Side-chain substitutions in a minibinder against a Fructilactobacillus gp18 domain protein

The binder covers an exposed strand edge of its target, the adjoining sheet face and the nearby loops, a surface that mixes hydrophobic side chains with polar and charged ones. The target is a cyanophage baseplate Pam3 plug gp18 domain-containing protein from Fructilactobacillus, possibly a single domain of it.

Target sequence: MPYYQTIKLDDGNYNLRFNWNEIGRFYTVDLFDAKNNLIYAGERLQLNQRLWRGIWNEKFPMETLIPIDDSGKETEINPANLNVTVFLCVDDGSDGSDSN

Starting minibinder, 78 residues: GYTEDVEAEFFIDYYGDRAVRVTYKDDDGNTQTAIANPEAYIYSLYGDEPITKENVDEVLKQIDNPGERAILVAIFYQ

Predicted starting complex, target first:
Amino acid sequence: MPYYQTIKLDDGNYNLRFNWNEIGRFYTVDLFDAKNNLIYAGERLQLNQRLWRGIWNEKFPMETLIPIDDSGKETEINPANLNVTVFLCVDDGSDGSDSN
Amino acid sequence: GYTEDVEAEFFIDYYGDRAVRVTYKDDDGNTQTAIANPEAYIYSLYGDEPITKENVDEVLKQIDNPGERAILVAIFYQ
């Protein structure tokens, strides 16, 4: 079932839509701006992989997001562990660390 | 159907997957750009059933988001 989350980042709010792909058994995330304009759709969630890596849109947030397993024992992301032991974390780039 | 004139460009992303870039007008009439992974996105919008060439016209009748509509038109009518 779709799950929606608003996140606050340095350059504003963004809306995320998480979808579980029953056939392929993976999550995707869709990114919308604060006005719900679509920026990127169908980004697969993979443990320890930055979102939107290798694709650039000027509307992407400066931060990147990474699904991280707090337990150290998970091998996949699924409906049983997302927001239980696996969390989508903000990764602030070192080049951006000195900005306000 | 609800075929709209959509400016779209298909390309291969860094991982070797097909991607599509669309230009669309938002609800305020402003030009916006979106990117999608088509094969992943057709399941993300309706996680219980994939979007197919056979059902996309019915799906488009139910979608109000201009960017999502533009992506679906590009995937199925380009």
């Amino acid at each position: 079932m779709p799950y929606y989350q608003t996140i606050k980042l340095d350059d504003g709010n963004y809306n995320l839509r998480f979808n579980w792909n029953e056939i392929g058994r993976f999550y995707t995330v869709d990114l919308f701006d604060a006005k719900n304009n679509l920026i990127y759709a169908g980004e697969r969630l993979q443990l320890n992989q930055r979102l939107w890596r290798g694709i650039w849109n000027e509307k992407f947030p400066m931060e990147t997001l990474i699904p991280i397993d707090d337990s150290g024992k998970e091998t996949e992301i699924n409906p049983a562990n997302l927001n239980v032991t696996v969390f989508l974390c903000v990764d602030d780039g070192s080049d951006g660390s000195d900005s306000n | 159907g609800y075929t709209e004139d959509v400016e779209a460009e298909f390309f291969i992303d860094y991982y070797g997957d097909r991607a599509v870039r669309v230009t669309y007008k938002d609800d305020d009439g402003n030009t916006q750009t979106a990117i999608a992974n088509p094969e992943a996105y057709i399941y993300s919008l309706y996680g219980d059933e994939p979007i197919t060439k056979e059902n996309v016209d019915e799906v488009l009748k139910q979608i109000d988001n201009p960017g999502e509509r533009a992506i679906l038109v590009a995937i199925f009518y380009q």

The binder's third strand pairs with the target backbone at Ile39 and Ala41, while its first and third helices meet the sheet face. All structures and binding effects described here are computed, and however reasonable they look, none has been measured. Each step alters the template, meaning the best design so far, and substitutions are always in the binder.

Step 1. Two substitutions enter the third strand: alanine 34 to glutamine and alanine 36 to valine. The alanines rest on target Leu38 and Ala41, respectively. Computed binding goes down sharply, and the binder can no longer be placed reliably on the target. Larger side chains may prevent the strands from pairing, though either substitution could be responsible.

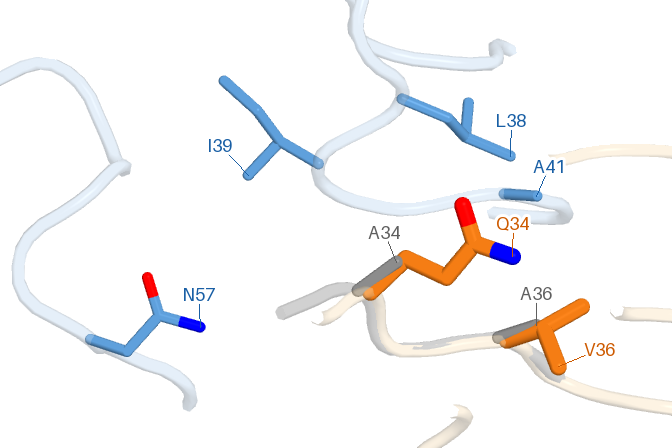
Alanine 34 to glutamine and alanine 36 to valine, with old side chains gray, new ones orange, and target Leu38, Ile39, Ala41 and Asn57 blue. Dashes in these pictures mark polar contacts in a single prediction; the discussion ignores those that don't recur across predictions.

Step 2. Aspartate 26 to asparagine, in the second strand, accompanies aspartate 28 to valine, in a loop. The aspartates only graze target Asn37 and Lys35, respectively. Computed binding is essentially unchanged, and the template stays. Asn26 forms a hydrogen bond to target Asn37 and Val28 has no lasting contact, suggesting that this margin contributes little.

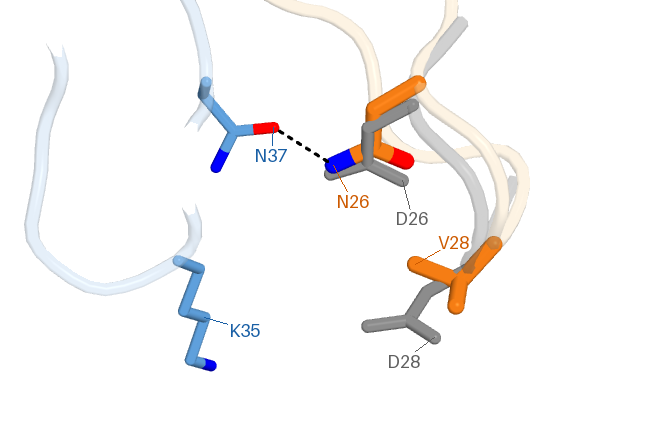
Aspartate 26 to asparagine and aspartate 28 to valine, with target Lys35 and Asn37.

Step 3. Aspartate 13 to isoleucine is combined with glutamate 68 to asparagine. Asp13, in the first strand, lies against target Ile55; Glu68, in the third helix, forms a salt bridge with target Arg17 and touches Phe32. The modelled interface deteriorates. Ile13 still meets Ile55, but Asn68 merely brushes target Leu38. The lost charge pair is a likely cost, even though the backbones of binder Ser44 and Leu45 now hydrogen-bond to Arg17, but its effect is not isolated.

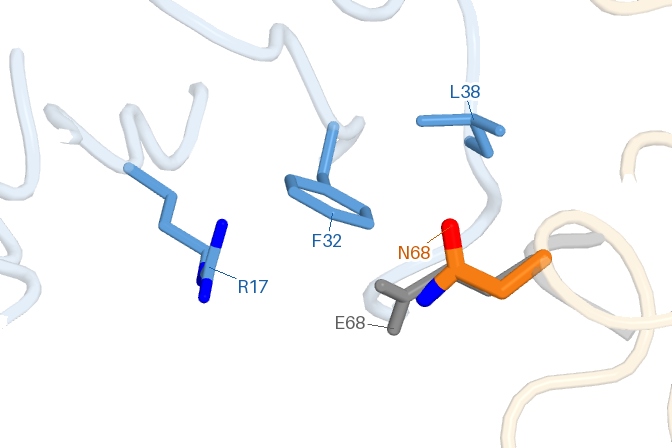
Glutamate 68 to asparagine, with target Arg17, Phe32 and Leu38.

Step 4. Asparagine 65 to alanine alters a loop residue that hydrogen-bonds to the backbone of target Asn36. The substitution is predicted to weaken binding. Ala65 keeps no stable contact, and since a methyl group cannot replace the amide's hydrogen bond, that loss probably explains the result.

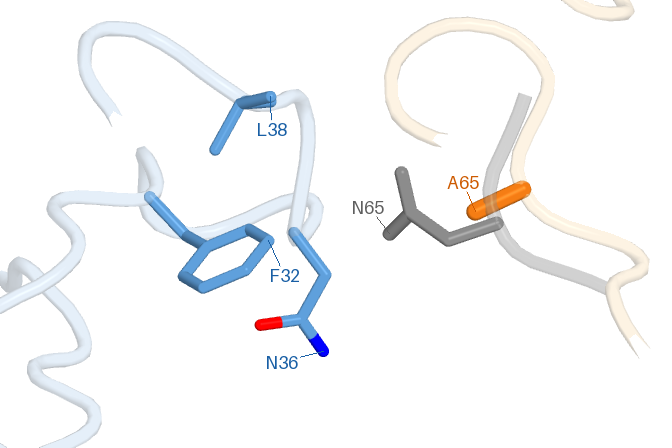
Asparagine 65 to alanine, with target Phe32, Asn36 and Leu38.

Step 5. This step pairs tyrosine 43 to asparagine with glycine 67 to tryptophan. Tyr43, in the first helix, covers target Asn21 and Ile23, while Gly67, in the third, skims Leu38. Computed binding goes down. Trp67 lies against target Phe32 and Leu38, Asn43 hardly reaches the tyrosine's partners, and the binder shifts position. The bulky indole may displace it, or the missing tyrosine ring may loosen the first helix.

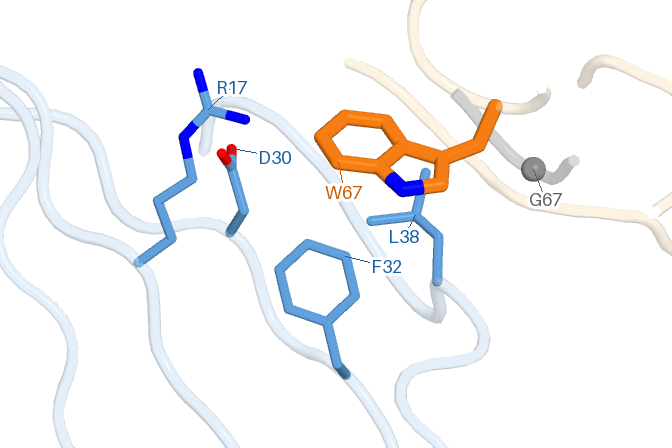
Glycine 67 to tryptophan, with target Arg17, Asp30, Phe32 and Leu38.

Step 6. Alanine 34 to isoleucine comes with tyrosine 41 to lysine. Ala34 contacts target Leu38, and Tyr41, in the first helix, contacts target Ala41. The modelled interface deteriorates severely. Ile34 touches target Leu38 and Ile39, while Lys41 retains Ala41 and forms a salt bridge with target Asp30, close to the positive Arg17. Charge repulsion and crowding at the paired strand are both plausible causes.

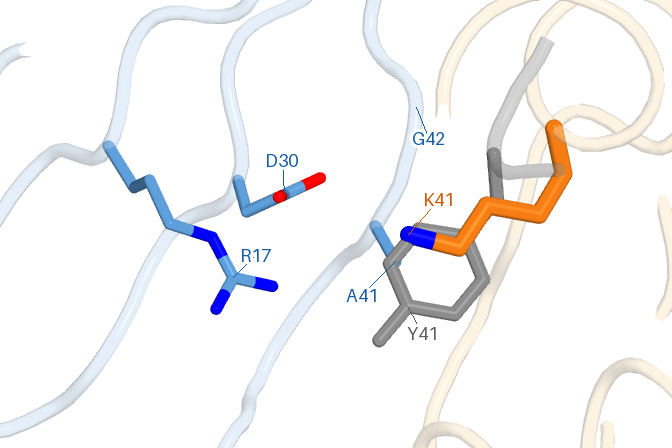
Tyrosine 41 to lysine, with target Arg17, Asp30, Ala41 and Gly42.

Step 7. The substitutions are tyrosine 24 to leucine and asparagine 37 to glutamine. Tyr24, in the second strand, hydrogen-bonds to the backbone of target Leu38; binder Asn37, in a loop, pairs its backbone with target Ala41. Together the changes are predicted to weaken binding. Gln37 keeps that pairing, hydrogen-bonds to target Tyr40 and touches Gly42. However, Leu24 loses contact and binder Gln32 releases target Lys59, losses that may outweigh the gains.

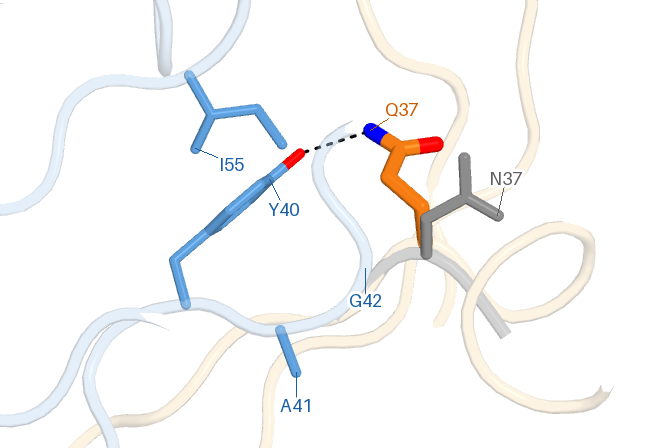
Asparagine 37 to glutamine, with target Tyr40, Ala41, Gly42 and Ile55.

Step 8. Two loop positions change, aspartate 28 to asparagine and aspartate 48 to lysine. Asp28 grazes target Lys35, and Asp48 has no regular partner. The modelled interface improves, and both substitutions enter the template. Lys48 lies against target Glu22, while Asn28 makes no lasting contact. The backbone of binder Thr33 gains a hydrogen bond to target Lys59, and binder Tyr24 loses its bond to Leu38. Less negative charge may suit this acidic target, although neither substitution can be credited alone.

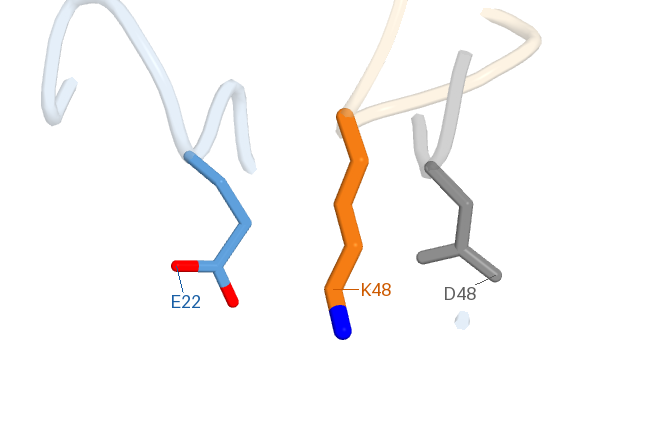
Aspartate 48 to lysine, with target Glu22.

Step 9. Alanine 34 to leucine and isoleucine 35 to methionine alter neighbours in the third strand. Ala34 sits on target Leu38; Ile35 pairs with the target backbone and contacts Tyr40, Ile55 and Asn57. Computed binding goes down. Leu34 still meets Leu38, and Met35 keeps the pairing but exchanges target Asn57 for Phe60. Binder Asp13 and Tyr14 lose target Gly54, which suggests that the longer side chains disturb the surrounding fit.

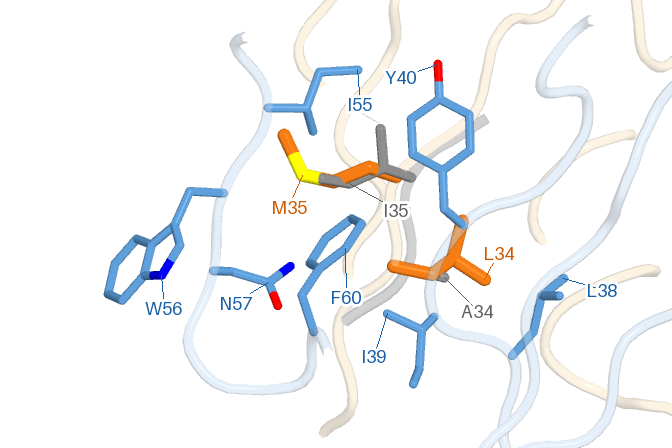
Alanine 34 to leucine and isoleucine 35 to methionine, with target residues including Leu38, Tyr40, Ile55, Asn57 and Phe60.

Step 10. Serine 44 to lysine changes a first-helix residue that sits against target Asn19 and Thr28. The modelled interface deteriorates. Lys44 keeps Asn19, loses Thr28 and brings its charge near target Arg17. Repulsion is the likely reason, echoing the lysine in step 6, this time without an accompanying substitution.

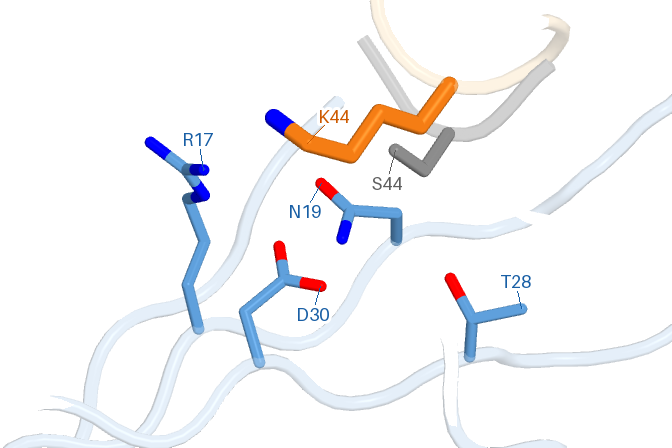
Serine 44 to lysine, with target Arg17, Asn19, Thr28 and Asp30.

Step 11. Aspartate 13 to tyrosine is joined by tyrosine 24 to leucine. In this template Asp13 contacts target Gly54 and Ile55, and Tyr24 only brushes Leu38. The pair is predicted to weaken binding greatly. Tyr13 retains Ile55 and hydrogen-bonds to target Tyr40, while Leu24 has no stable partner. Backbone hydrogen bonds from binder Tyr14 to target Gly54 and from binder Thr33 to target Lys59 disappear. The new ring may unsettle the fit against this target loop, but Leu24 could also contribute.

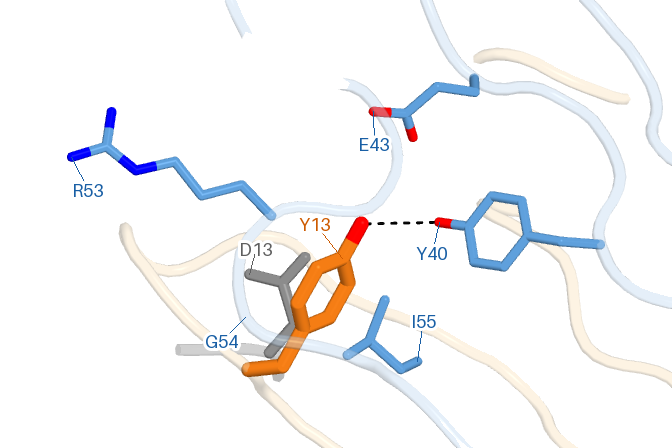
Aspartate 13 to tyrosine, with target residues including Tyr40, Gly54 and Ile55.

Step 12. Tyrosine 24 to phenylalanine accompanies leucine 45 to glutamine, in the first helix. The original residues lightly touch target Leu38 and Arg17, respectively. Computed binding holds about level, so the template is retained. Phe24 makes no lasting contact, and Gln45 skims target Arg17, Asn19 and Asp30. The tyrosine hydroxyl and the leucine side chain appear to matter little here.

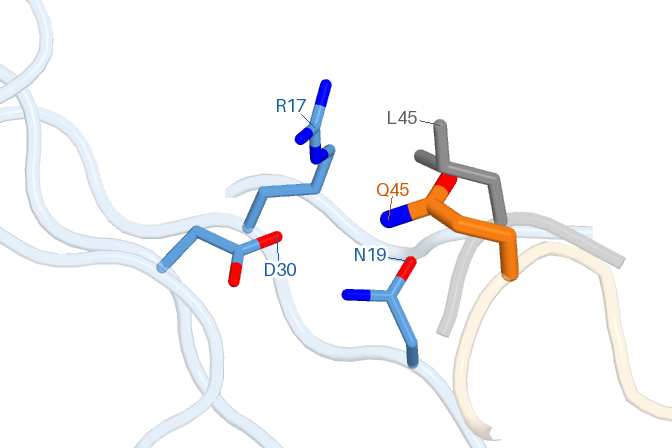
Leucine 45 to glutamine, with target Arg17, Asn19 and Asp30.

Step 13. Alanine 34 to leucine is made alone, at the contact with target Leu38. Computed binding goes down. Leu34 reaches both Leu38 and Ile39 of the target, but binder Asp13 loses target Gly54 and binder Glu68 loses target Phe32. Extra bulk at the paired strand probably compromises the fit farther away, consistent with the earlier enlargements at this position.

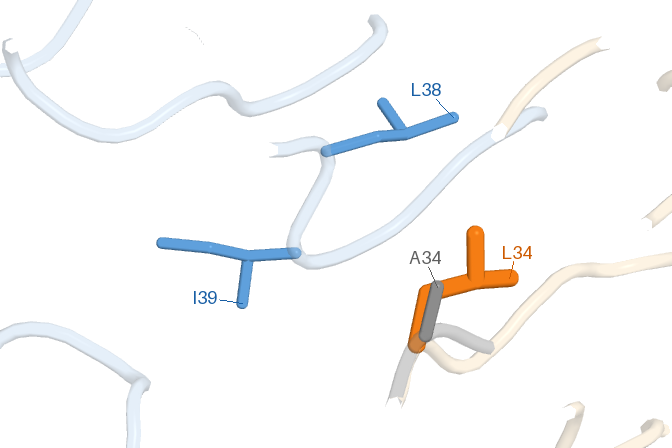
Alanine 34 to leucine, with target Leu38 and Ile39.

Step 14. Alanine 34 to isoleucine is combined with glutamate 49 to glycine. Ala34 rests on target Leu38, and Glu49, in a loop, scarcely reaches Ile23. The modelled interface deteriorates markedly. Ile34 keeps Leu38 and Gly49 has no regular partner, while binder Tyr14 loses target Gly54 and binder Ile35 loses target Asn57. Both designs carrying Ile34 fare very poorly, so branching near the backbone may be especially awkward, although each has another substitution.

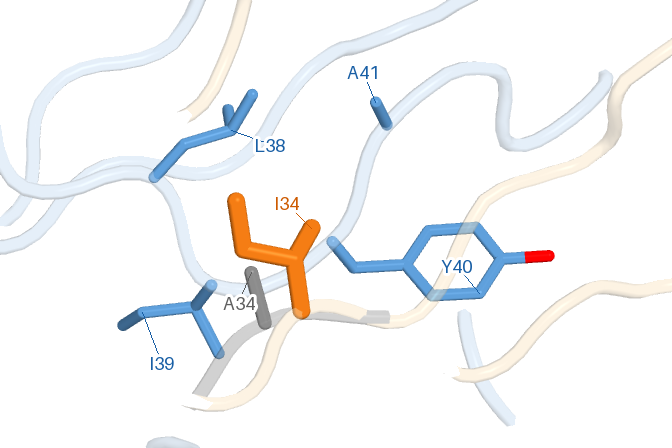
Alanine 34 to isoleucine, with target Leu38, Ile39, Tyr40 and Ala41.

Step 15. Threonine 33 to phenylalanine comes with tyrosine 43 to leucine. The backbone of Thr33, in the third strand, hydrogen-bonds to target Lys59, and Tyr43 covers target Asn21 and Ile23. Computed binding goes down steeply. Phe33 leans on Lys59 without the hydrogen bond; Leu43 contacts target Phe26 and bonds through its backbone to Asn21. Binder Asp13 and Tyr14 also lose target Gly54. Disruption at either site could account for the result.

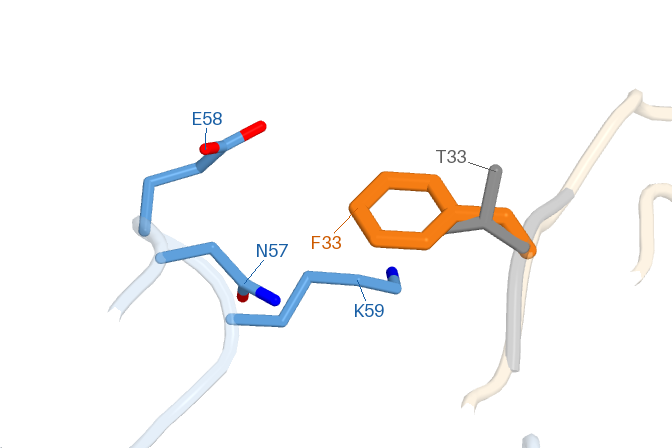
Threonine 33 to phenylalanine, with target Asn57, Glu58 and Lys59.

Step 16. Tyrosine 14 to isoleucine alters a loop residue that lies against target Gly54 and shares a backbone hydrogen bond with it. This is predicted to weaken binding. Ile14 preserves both interactions, so the contacts leave the result unexplained.

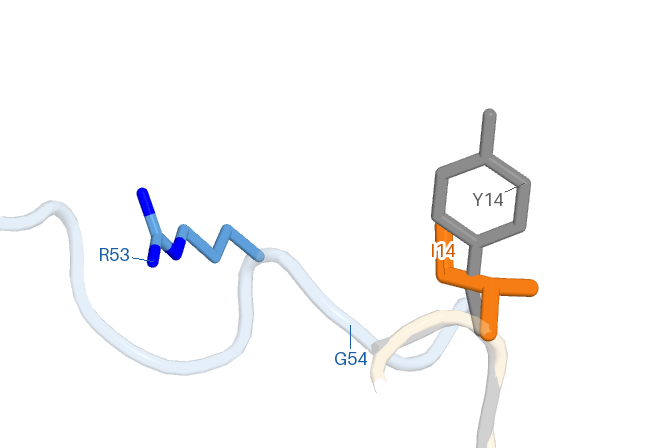
Tyrosine 14 to isoleucine, with target Arg53 and Gly54.

Step 17. Alanine 19 to histidine changes a second-strand residue in marginal contact with target Ile55. Computed binding goes up, and the substitution joins the template. His19 lies against target Tyr40 and Ile55 and hydrogen-bonds to Tyr40, as the backbone of binder Asn37 now also does. Binder Tyr14 loses target Gly54, and binder Ile35 loses Ile55. The imidazole probably outweighs these losses by filling space beyond alanine's reach while offering the tyrosine a polar partner.

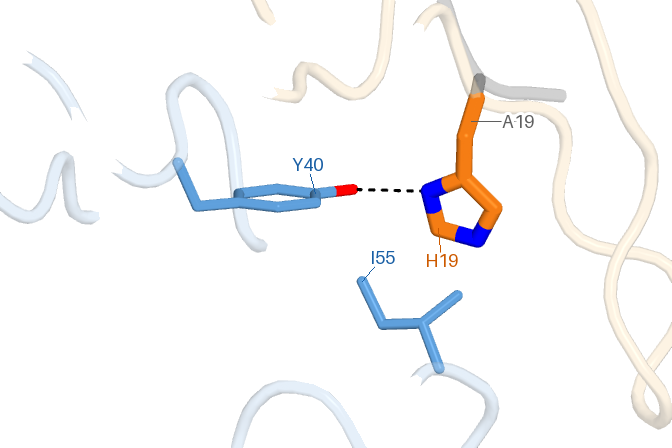
Alanine 19 to histidine, with target Tyr40 and Ile55.

The best design overall comes from step 17 and carries alanine 19 to histidine, aspartate 28 to asparagine and aspartate 48 to lysine. Its modelled interface improves greatly on the starting one and is predicted with confidence.

Final sequence: GYTEDVEAEFFIDYYGDRHVRVTYKDDNGNTQTAIANPEAYIYSLYGKEPITKENVDEVLKQIDNPGERAILVAIFYQ

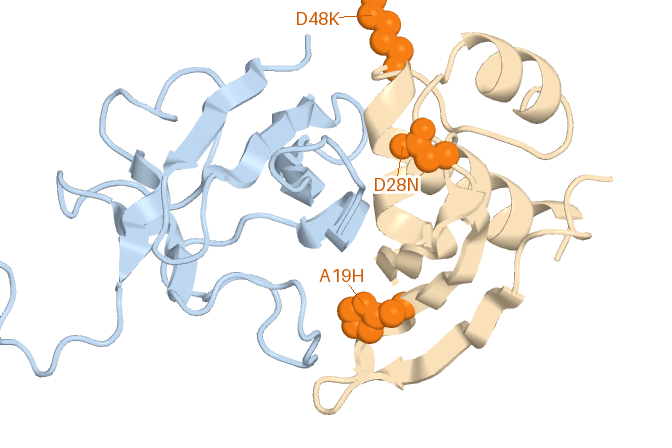
The final complex, with the target pale blue, the binder pale orange and the side chains that differ from the start as orange spheres.

Against this target, the predictions favor a binder whose backbone at Ile35 and Asn37 pairs with the target strand at Ile39 and Ala41, with small side chains alongside. Alanine is preferred at position 34, where every design with a larger residue fares worse; the evidence for Ala36 comes only from a paired substitution. Beside this strand, histidine at position 19 supplies a hydrogen-bonding ring for target Tyr40 and also covers Ile55.

Around that core, the predictions favor an amide at binder position 65 for the backbone of target Asn36, and tyrosine over isoleucine at position 14. Paired substitutions give less direct support for binder Glu68 opposite target Arg17, Tyr43 on target Ile23, Thr33 at target Lys59, and Lys48 near target Glu22 together with a neutral residue 28. The predictions disfavor lysine near target Arg17 and added bulk along the paired strand, where a new local contact often comes with losses elsewhere.